An aspartate on a helix, near a phenylalanine and a tyrosine, marked the site on the ImmA/IrrE family metallo-endopeptidase of Carnobacterium maltaromaticum against which an antibody Fv was designed. All structures and binding effects described here were predicted by computation and are not experimental findings.

Target sequence: MTTNRSNIIKNTINNNFKKFGTYDPFLLAKNLKVRIEYCQFNGNPLGKAFCHDVFPTIMLDYSIKNDPQEFFICAHELCHILNHSHAKSLYKLNQFAKANMEIEANYFASELVIEDFKQSYNKYPDNFEEIQKNYGVPNNLIENFF

Starting Fv: VH: QVQLQESGPGLVKPSETLSLTCTVSGGNLSHGRFSWGWIRQPPGKGLEWIGSINGYGNTYYNPSLKSRVTISVDTSKNQFSLKMNSMTAADTAVYYCARAAKVRDPSLGGGTTVLIEYWGQGTLVTVSS VL: QSALTQPPSVSGAPGQRVAISCTGSSAYSLANKAVHWYQQLPRTAPKLLIYGNNKRPSGVPDRFSGSQSGTSASLVITGLQPEDEADYFCQSYDSSTRAFVFGTGTKVTVL

Computed backbone of the complex, before any changes:
């Protein structure tokens, strides 16, 4: 992540909070007219963004329905709709561009988690276990938080 | 800090309706990761879950009480409320409001559970003529 | 009727070990379910003591520990202190009905 891209992501999150009063990606999606549907993906993938021109849609796997991880996965896919919709419709992007879009989506979701945690507990997380407990974030993303 | 405070009458006559309100400070009721619940405890006895409402407005009730319980939210006042009809002496209890969180425990094979993070101080409701 | 059974009381002298069981019933099994524990000091609201069978929130002393085996859960207090005199409740969650299921409660007396 470049410093410019991380600042753009943080500003997007702050602007949405000023408009909608929330860091919850499900409420953000509702306010942004993004549909959320549950599907049988059998754990792979856990989520998918359809950057449709009229009814953008986030599809979430049933295995994470009512699981804390749905916050992070929904936030990850919301980033694709907000920031990657044009590039994602250009299916033939090279592997470098696709990898960068996934890194950005994970960063967006991680920043939402951090701000949501701060709002929920009036402090930043003390350790990664608090994030895993409340949001189910996988271990390989610990560097996004600490 | 998030704080929950119950308010309402301490005395209710038999057959009347109990109305309690929980005021939430330092937090937001519309938050989707939390649910807001009512739990009661008869004097010297155990805890009984009455019902819950989530940040999206969905309600869930103890089946044994469902026919006479309604939980609602007033987001403008950051309050949620309990109404319980047809009160009897058996309903005499301390009533707690609470914030519950859905959490993941890796030791359960990725299982999901719900726990109560914050409790109000409780308010005694006595049902007596 | 309570779906989770606890002994009504346990007692011990300061420094001793006490254990509190939490057992499901034929109607509600604890198998593959997390158990949480709450401490209720006299004339106060309950507070979270143990979550996810065996995890301590920040600020809970390490003399409190929990475990779950099969259809039973246990809370153990080692090095019992006078301030541990309280009621202790186990709680589980039924995801199918979204119901909170509480144990019958155990009074711990410090002699």
């Amino acid at each position: 992540m470049t410093t410019n891209r991380s600042n753009i992501i943080k500003n997007t999150i702050n602007n949405n909070f000023k408009k909608f009063g929330t860091y919850d990606p499900f409420l953000l999606a509702k306010n942004l007219k993004v549909r959320i549907e549950y599907c049988q993906f059998n754990g792979n993938p856990l989520g998918k963004a359809f950057c449709h021109d009229v009814f953008p849609t986030i599809m979430l796997d049933y295995s994470i329905k009512n699981d804390p991880q749905e916050f992070f996965i929904c936030a990850h896919e919301l980033c694709h709709i907000l920031n990657h919709s044009h590039a994602k419709s250009l299916y033939k992007l090279n592997q470098f561009a696709k990898a960068n879009m996934e890194i950005e989506a994970n960063y967006f979701a991680s920043e939402l988690v951090i701000e949501d945690f701060k709002q929920s507990y009036n402090k930043y997380p003390d350790n990664f276990e608090e994030i895993q407990k409340n949001y189910g974030v996988p271990n390989n993303l610990i560097e996004n938080f600490f | 800090q998030v704080q929950l405070q119950e308010s309402g009458p301490g005395l209710v006559k038999p057959s009347e309706t109990l109305s309690l309100t929980c005021t939430v400070s330092g937090g937001n009721l519309s938050h989707g990761r939390f649910s807001w619940g009512w739990i009661r405890q008869p004097p010297g006895k155990g805890l009984e879950w009455i019902g819950s409402i989530n940040g999206y407005g969905n309600t869930y009730y103890n089946p044994s009480l469902k026919s006479r319980v309604t939980i609602s939210v007033d987001t403008s006042k950051n309050q949620f409320s309990l109404k319980m009809n047809s009160m009897t002496a058996a309903d005499t209890a301390v009533y707690y409001c609470a914030r519950a969180a859905k959490v993941r425990d890796p030791s359960l094979g990725g299982g999901t559970t719900v726990l109560i993070e914050y409790w109000g101080q409780g308010t005694l409701v006595t049902v007596s003529s | 009727q309570s779906a989770l059974t606890q002994p009504p009381s346990v007692s011990g002298a300061p420094g001793q070990r006490v254990a509190i069981s939490c057992t499901g019933s034929s109607a509600y099994s604890l198998a593959n379910k997390a158990v949480h524990w709450y401490q209720q000091l006299p004339r106060t609201a309950p507070k979270l003591l143990i979550y996810g069978n065996n995890k301590r929130p920040s600020g809970v002393p390490d003399r409190f520990s929990g475990s779950q085996s099969g259809t039973s859960a246990s809370l153990v207090i080692t090095g019992l202190q006078p301030e541990d005199e309280a009621d202790y409740f186990c709680q589980s969650y039924d995801s199918s009905t979204r119901a909170f299921v509480f144990g019958t409660g155990t009074k711990v007396t410090v002699l």

Residues are numbered sequentially along each chain, not by an antibody scheme. Those marked heavy or light belong to the binder, and all others to the target. Each candidate was built on and compared with the reference, the best design up to that point.

The first candidate was heavy R33W + heavy K102H. Heavy Arg33 had formed a salt bridge with the helical aspartate, Asp116, rested against Phe71 and Tyr135, and hydrogen-bonded to Ser120 and Tyr135. Heavy Lys102 had paired with Glu70 and lain along Asn66, Asp67 and Pro68. Predicted binding became far worse, and the Fv could not be placed reliably. Losing both salt bridges was a plausible cause.

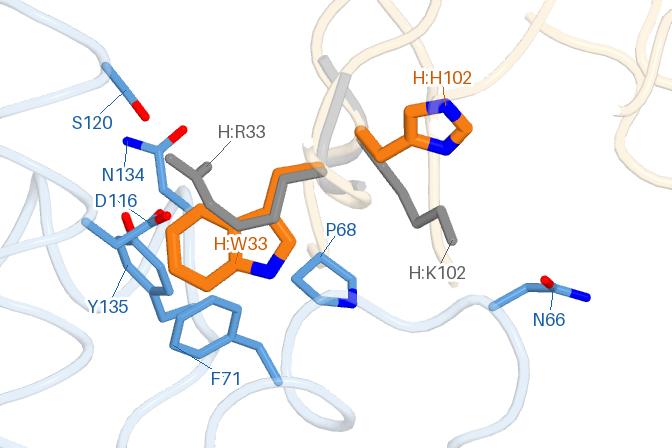
Heavy R33W + heavy K102H overlaid on the reference pose near Asn66, Phe71 and Asp116, with old side chains gray, new ones orange and target residues blue. Throughout, dashed lines are the polar contacts of just the one model drawn; only those that persist from model to model count as bonds in the text.

In heavy I116V + light Y51W, the isoleucine had made no lasting target contact, while the framework tyrosine had leaned on Lys133. Computed binding went up, and this candidate became the reference. Light Trp51 still lay against Lys133, and heavy Val116 gained no steady partner. A broader ring may have covered the lysine's aliphatic stem better, but the contacts did not explain the gain.

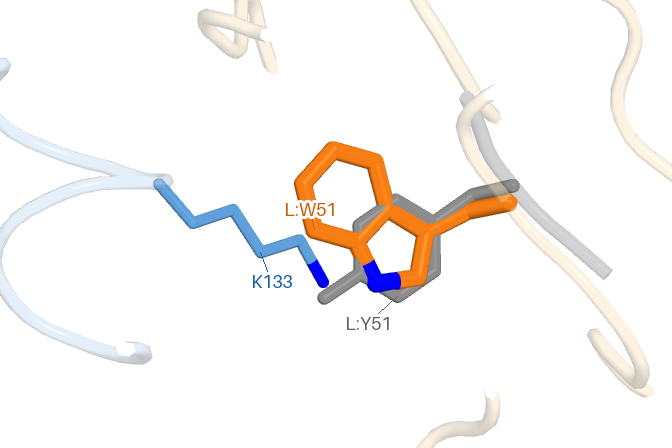
Light Y51W beside target Lys133.

Heavy R33L + light W51D replaced the arginine at Asp116 and the ring on Lys133. These edits sharply lowered predicted affinity and left no dependable binding mode. Leucine could supply neither the charge nor the hydrogen bonds of arginine, although the aspartate may also have contributed.

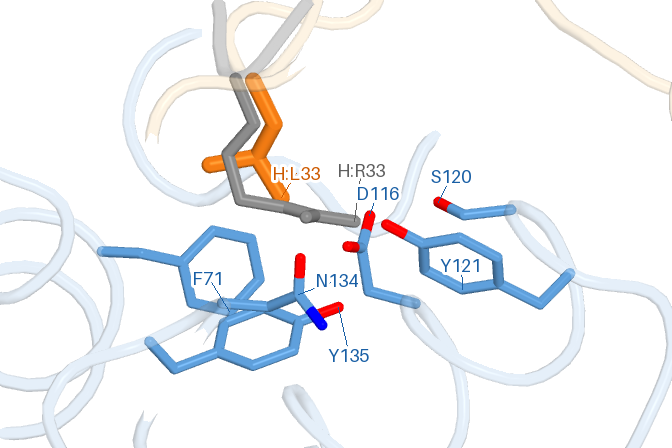
Heavy R33L overlaid on the reference pose near target Phe71, Asp116 and Tyr135.

Heavy G32V + light W51E changed a glycine whose backbone had bonded to Asp24, together with the tryptophan on Lys133. The modelled grip was tighter, and both edits were carried forward. Heavy Val32 kept the backbone bond and added packing against Asp24 and Phe26, while light Glu51 formed a salt bridge with Lys133. Elsewhere, heavy Tyr56 gained a hydrogen bond to Glu70, and heavy Arg99 lost one to the Ser120 backbone. The added nonpolar contact, the charge pair or both could have been responsible.

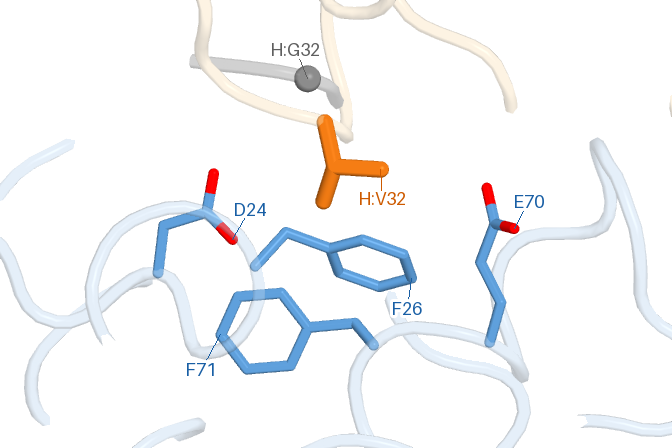
Heavy G32V among target Asp24, Phe26, Glu70 and Phe71.

Next came heavy Y56L + heavy R104Y. The tyrosine had hydrogen-bonded to Tyr38 and Glu70; the arginine had paired with Asp67, touched Pro68 and Gly136, and bonded to Gln69 and, backbone to backbone, Lys133. This candidate was predicted to be a far worse binder than the reference. The Fv adopted another pose, with heavy Leu56 against Phe117, Tyr121 and Glu130, and heavy Tyr104 against Leu27. The lost polar contacts had probably helped to set its orientation.

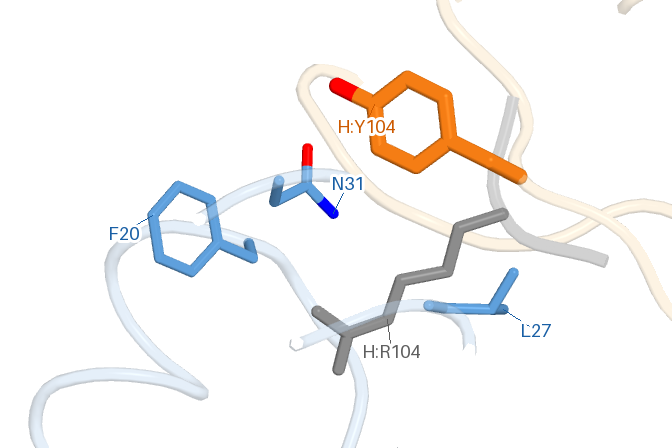
Heavy R104Y near target Phe20, Leu27 and Asn31, with the reference overlaid on the candidate's pose.

Light S58Y + light R98P altered residues that had only grazed Lys123 and Asn66, respectively. With these edits, computed binding held roughly steady, and the reference was retained. Neither new residue engaged the target consistently, suggesting that both positions were peripheral.

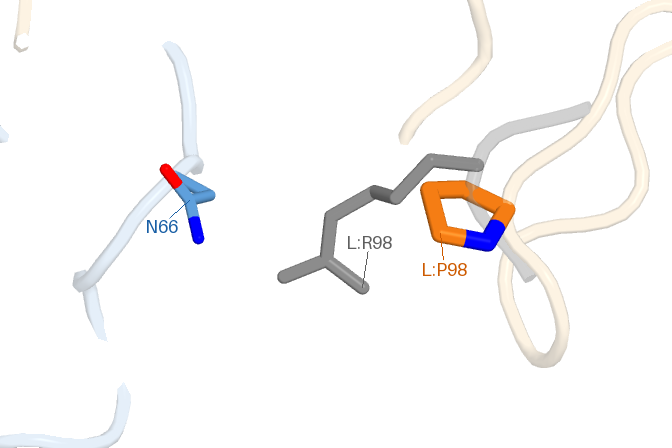
Light R98P and target Asn66.

In heavy V32K + light R98H, the valine had bonded to Asp24 and nestled against it and Phe26, while the arginine had brushed Asn66. Predicted binding got much worse. Heavy Lys32 kept only the Phe26 contact, light His98 had no steady partner, and heavy Thr112 lost its packing against Pro68. Since light position 98 had accepted proline, the likelier cause was a long, charged side chain fitting poorly at heavy position 32.

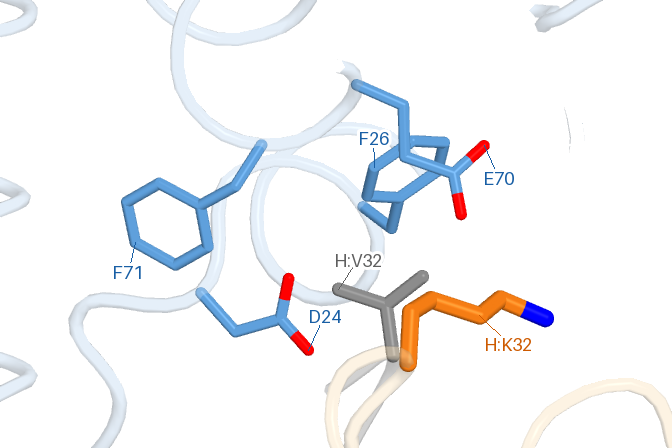
Heavy V32K near target Asp24 and Phe26.

Heavy S30E + heavy Y56R replaced a serine that had skimmed Asp24 and Leu27, and the tyrosine bonded to Tyr38 and Glu70. Binding rose in the model, making this the new reference. Heavy Glu30 formed a salt bridge with Lys30, and heavy Arg56 formed another with Glu70 while hydrogen-bonding to Tyr38 and Asn66. Matching the local charges probably helped, though neither edit was tested alone.

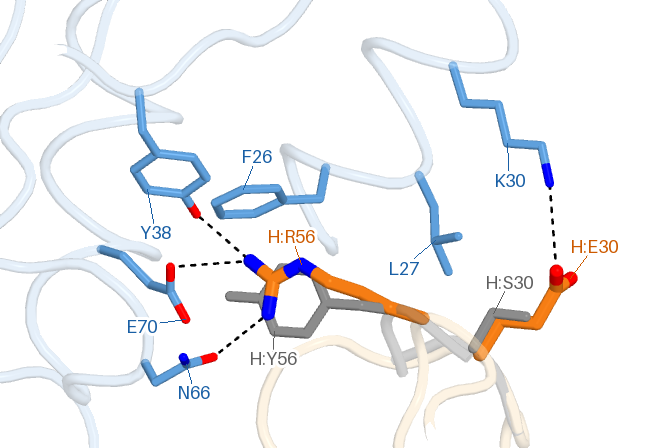
Heavy S30E + heavy Y56R with target Lys30, Tyr38, Asn66 and Glu70.

Heavy E30M + heavy K102N exchanged residues that had paired with Lys30 and Glu70, respectively. Introducing them lowered the expected affinity. Heavy Met30 hardly reached Asp24 and Leu27, while heavy Asn102 bonded to the Asn66 backbone and touched Pro68. These neutral contacts apparently did not make up for the salt bridges.

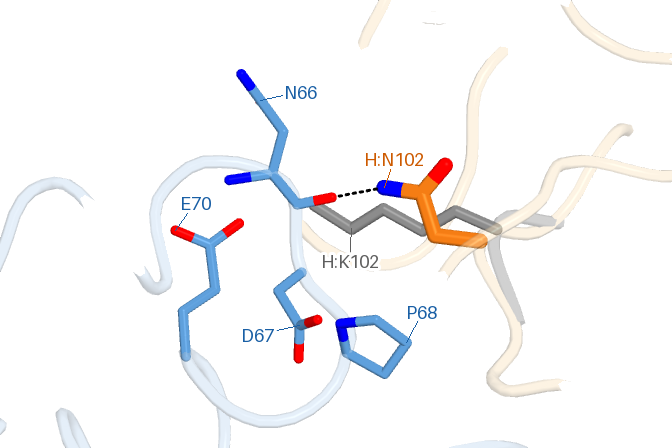
Heavy K102N beside target Asn66, Pro68 and Glu70.

In heavy T112I + light K55Q, the threonine had hydrogen-bonded to Asp67 and rested on Pro68, whereas the lysine had lacked a stable contact. The predicted grip was about as tight as before, and the edits were not kept. Heavy Ile112 lay against Asp67 and Pro68, and light Gln55 just reached Lys133. Packing may have offset the missing hydroxyl, as may a new bond from heavy Lys102 to the Asn66 backbone.

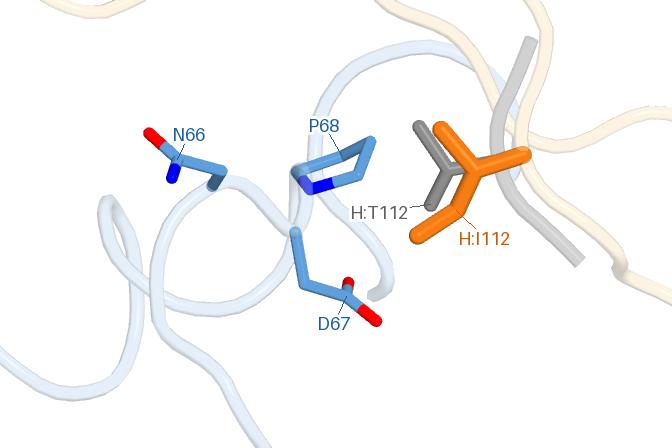
Heavy T112I beside target Asn66, Asp67 and Pro68.

Heavy V32R + heavy R56Y changed the valine seated against Asp24, Phe26 and Glu70, and the arginine that had linked Tyr38, Asn66 and Glu70. The candidate was a worse predicted binder than the reference. Heavy Arg32 touched only Phe26, as lysine had. Heavy Tyr56 met Asn66 and hydrogen-bonded to Glu70, but could not form a salt bridge. Either loss might have explained the result.

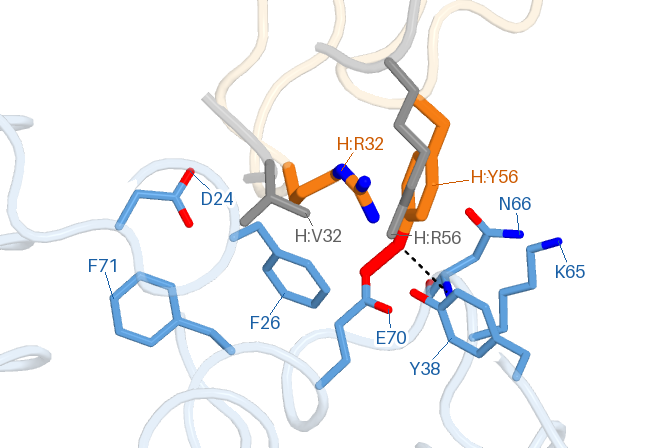
Heavy V32R + heavy R56Y near target Asp24, Phe26, Tyr38 and Glu70.

Heavy R33D + heavy V103I replaced the arginine paired with Asp116 and a valine that had rested on Lys133. When these were introduced, computed binding declined steeply. No reliable pose emerged. Repulsion between the new carboxylate and Asp116 may have compounded the loss of the arginine's contacts; the isoleucine's share was unknown.

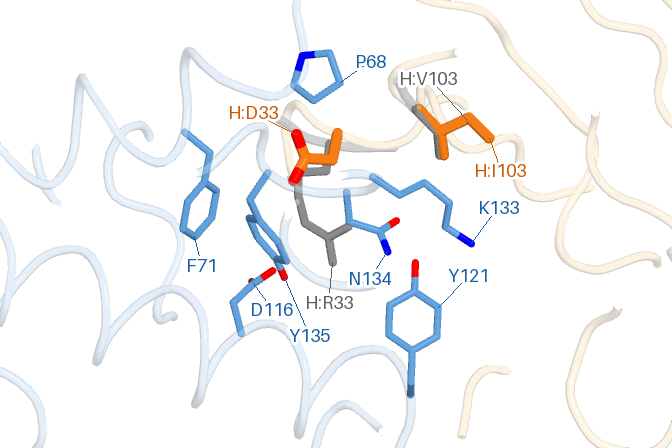
Heavy R33D + heavy V103I overlaid on the reference pose near target Asp116, Lys133 and Tyr135.

In heavy K102D + heavy V103T, the lysine had lain along Asn66 and Asp67 and paired with Glu70, and the valine had contacted Lys133. Modelled binding worsened. Both new residues made only glancing contacts, and heavy His31, heavy Arg104 and heavy Thr112 each lost some packing. An acid probably suited the surroundings of Asp67 and Glu70 poorly, and threonine offered Lys133 less nonpolar surface.

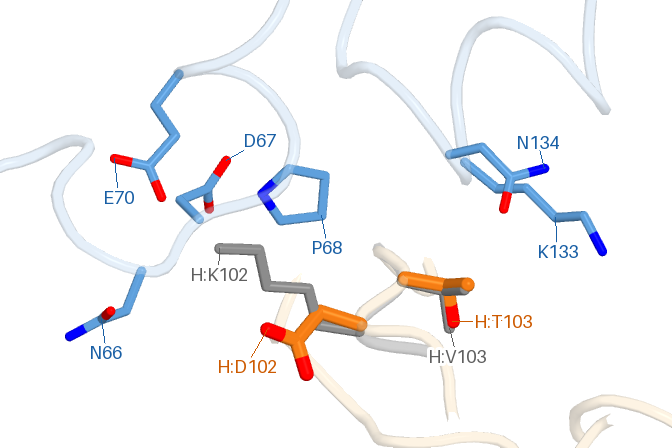
Heavy K102D + heavy V103T near target Asp67, Glu70 and Lys133.

Heavy R33P + heavy T112I changed the arginine held among Phe71, Asp116, Ser120 and Tyr135, and the threonine bonded to Asp67. Predicted binding fell a long way. Heavy Pro33 retained only Phe71, and heavy Ile112 again lay on Asp67 and Pro68. Because that isoleucine had been tolerated earlier, the arginine's removal was the probable cause, perhaps aggravated by proline constraining the loop.

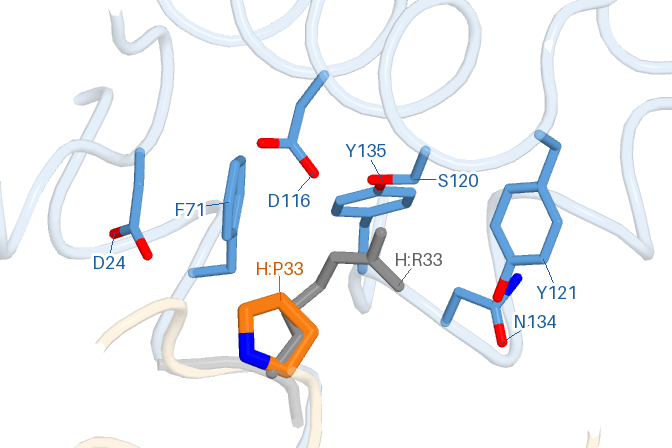
Heavy R33P among target Phe71, Asp116, Ser120 and Tyr135.

The best design overall carried heavy S30E + heavy G32V + heavy Y56R + heavy I116V + light Y51E. It was predicted to bind far better than the starting Fv, through a confidently modelled interface.

Final Fv: VH: QVQLQESGPGLVKPSETLSLTCTVSGGNLEHVRFSWGWIRQPPGKGLEWIGSINGRGNTYYNPSLKSRVTISVDTSKNQFSLKMNSMTAADTAVYYCARAAKVRDPSLGGGTTVLVEYWGQGTLVTVSS VL: QSALTQPPSVSGAPGQRVAISCTGSSAYSLANKAVHWYQQLPRTAPKLLIEGNNKRPSGVPDRFSGSQSGTSASLVITGLQPEDEADYFCQSYDSSTRAFVFGTGTKVTVL

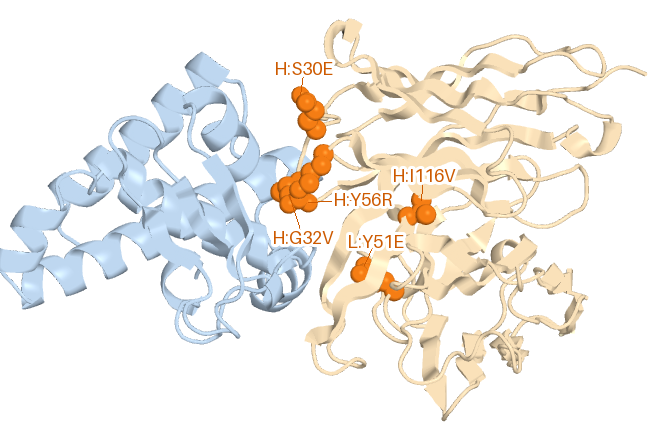
The final complex, with the target pale blue, the binder pale orange and side chains that differ from the start as orange spheres.

The predictions favored a binder that met the target's acids with positive side chains: heavy Arg33 at Asp116, heavy Arg56 and heavy Lys102 at Glu70, and heavy Arg104 at Asp67. Support was strongest for heavy Arg33, since every candidate lacking it fared far worse, albeit always with a second edit. The target's Lys30 and Lys133 were suited by glutamates at heavy position 30 and light position 51, with heavy Val103 also lying against Lys133. At heavy position 32, a compact nonpolar residue that preserved the backbone bond to Asp24 was preferred. Heavy position 112 and light positions 55, 58 and 98 appeared more permissive. The models argued against neutralizing or reversing the paired positive charges, and against lysine or arginine at heavy position 32, despite the acids nearby.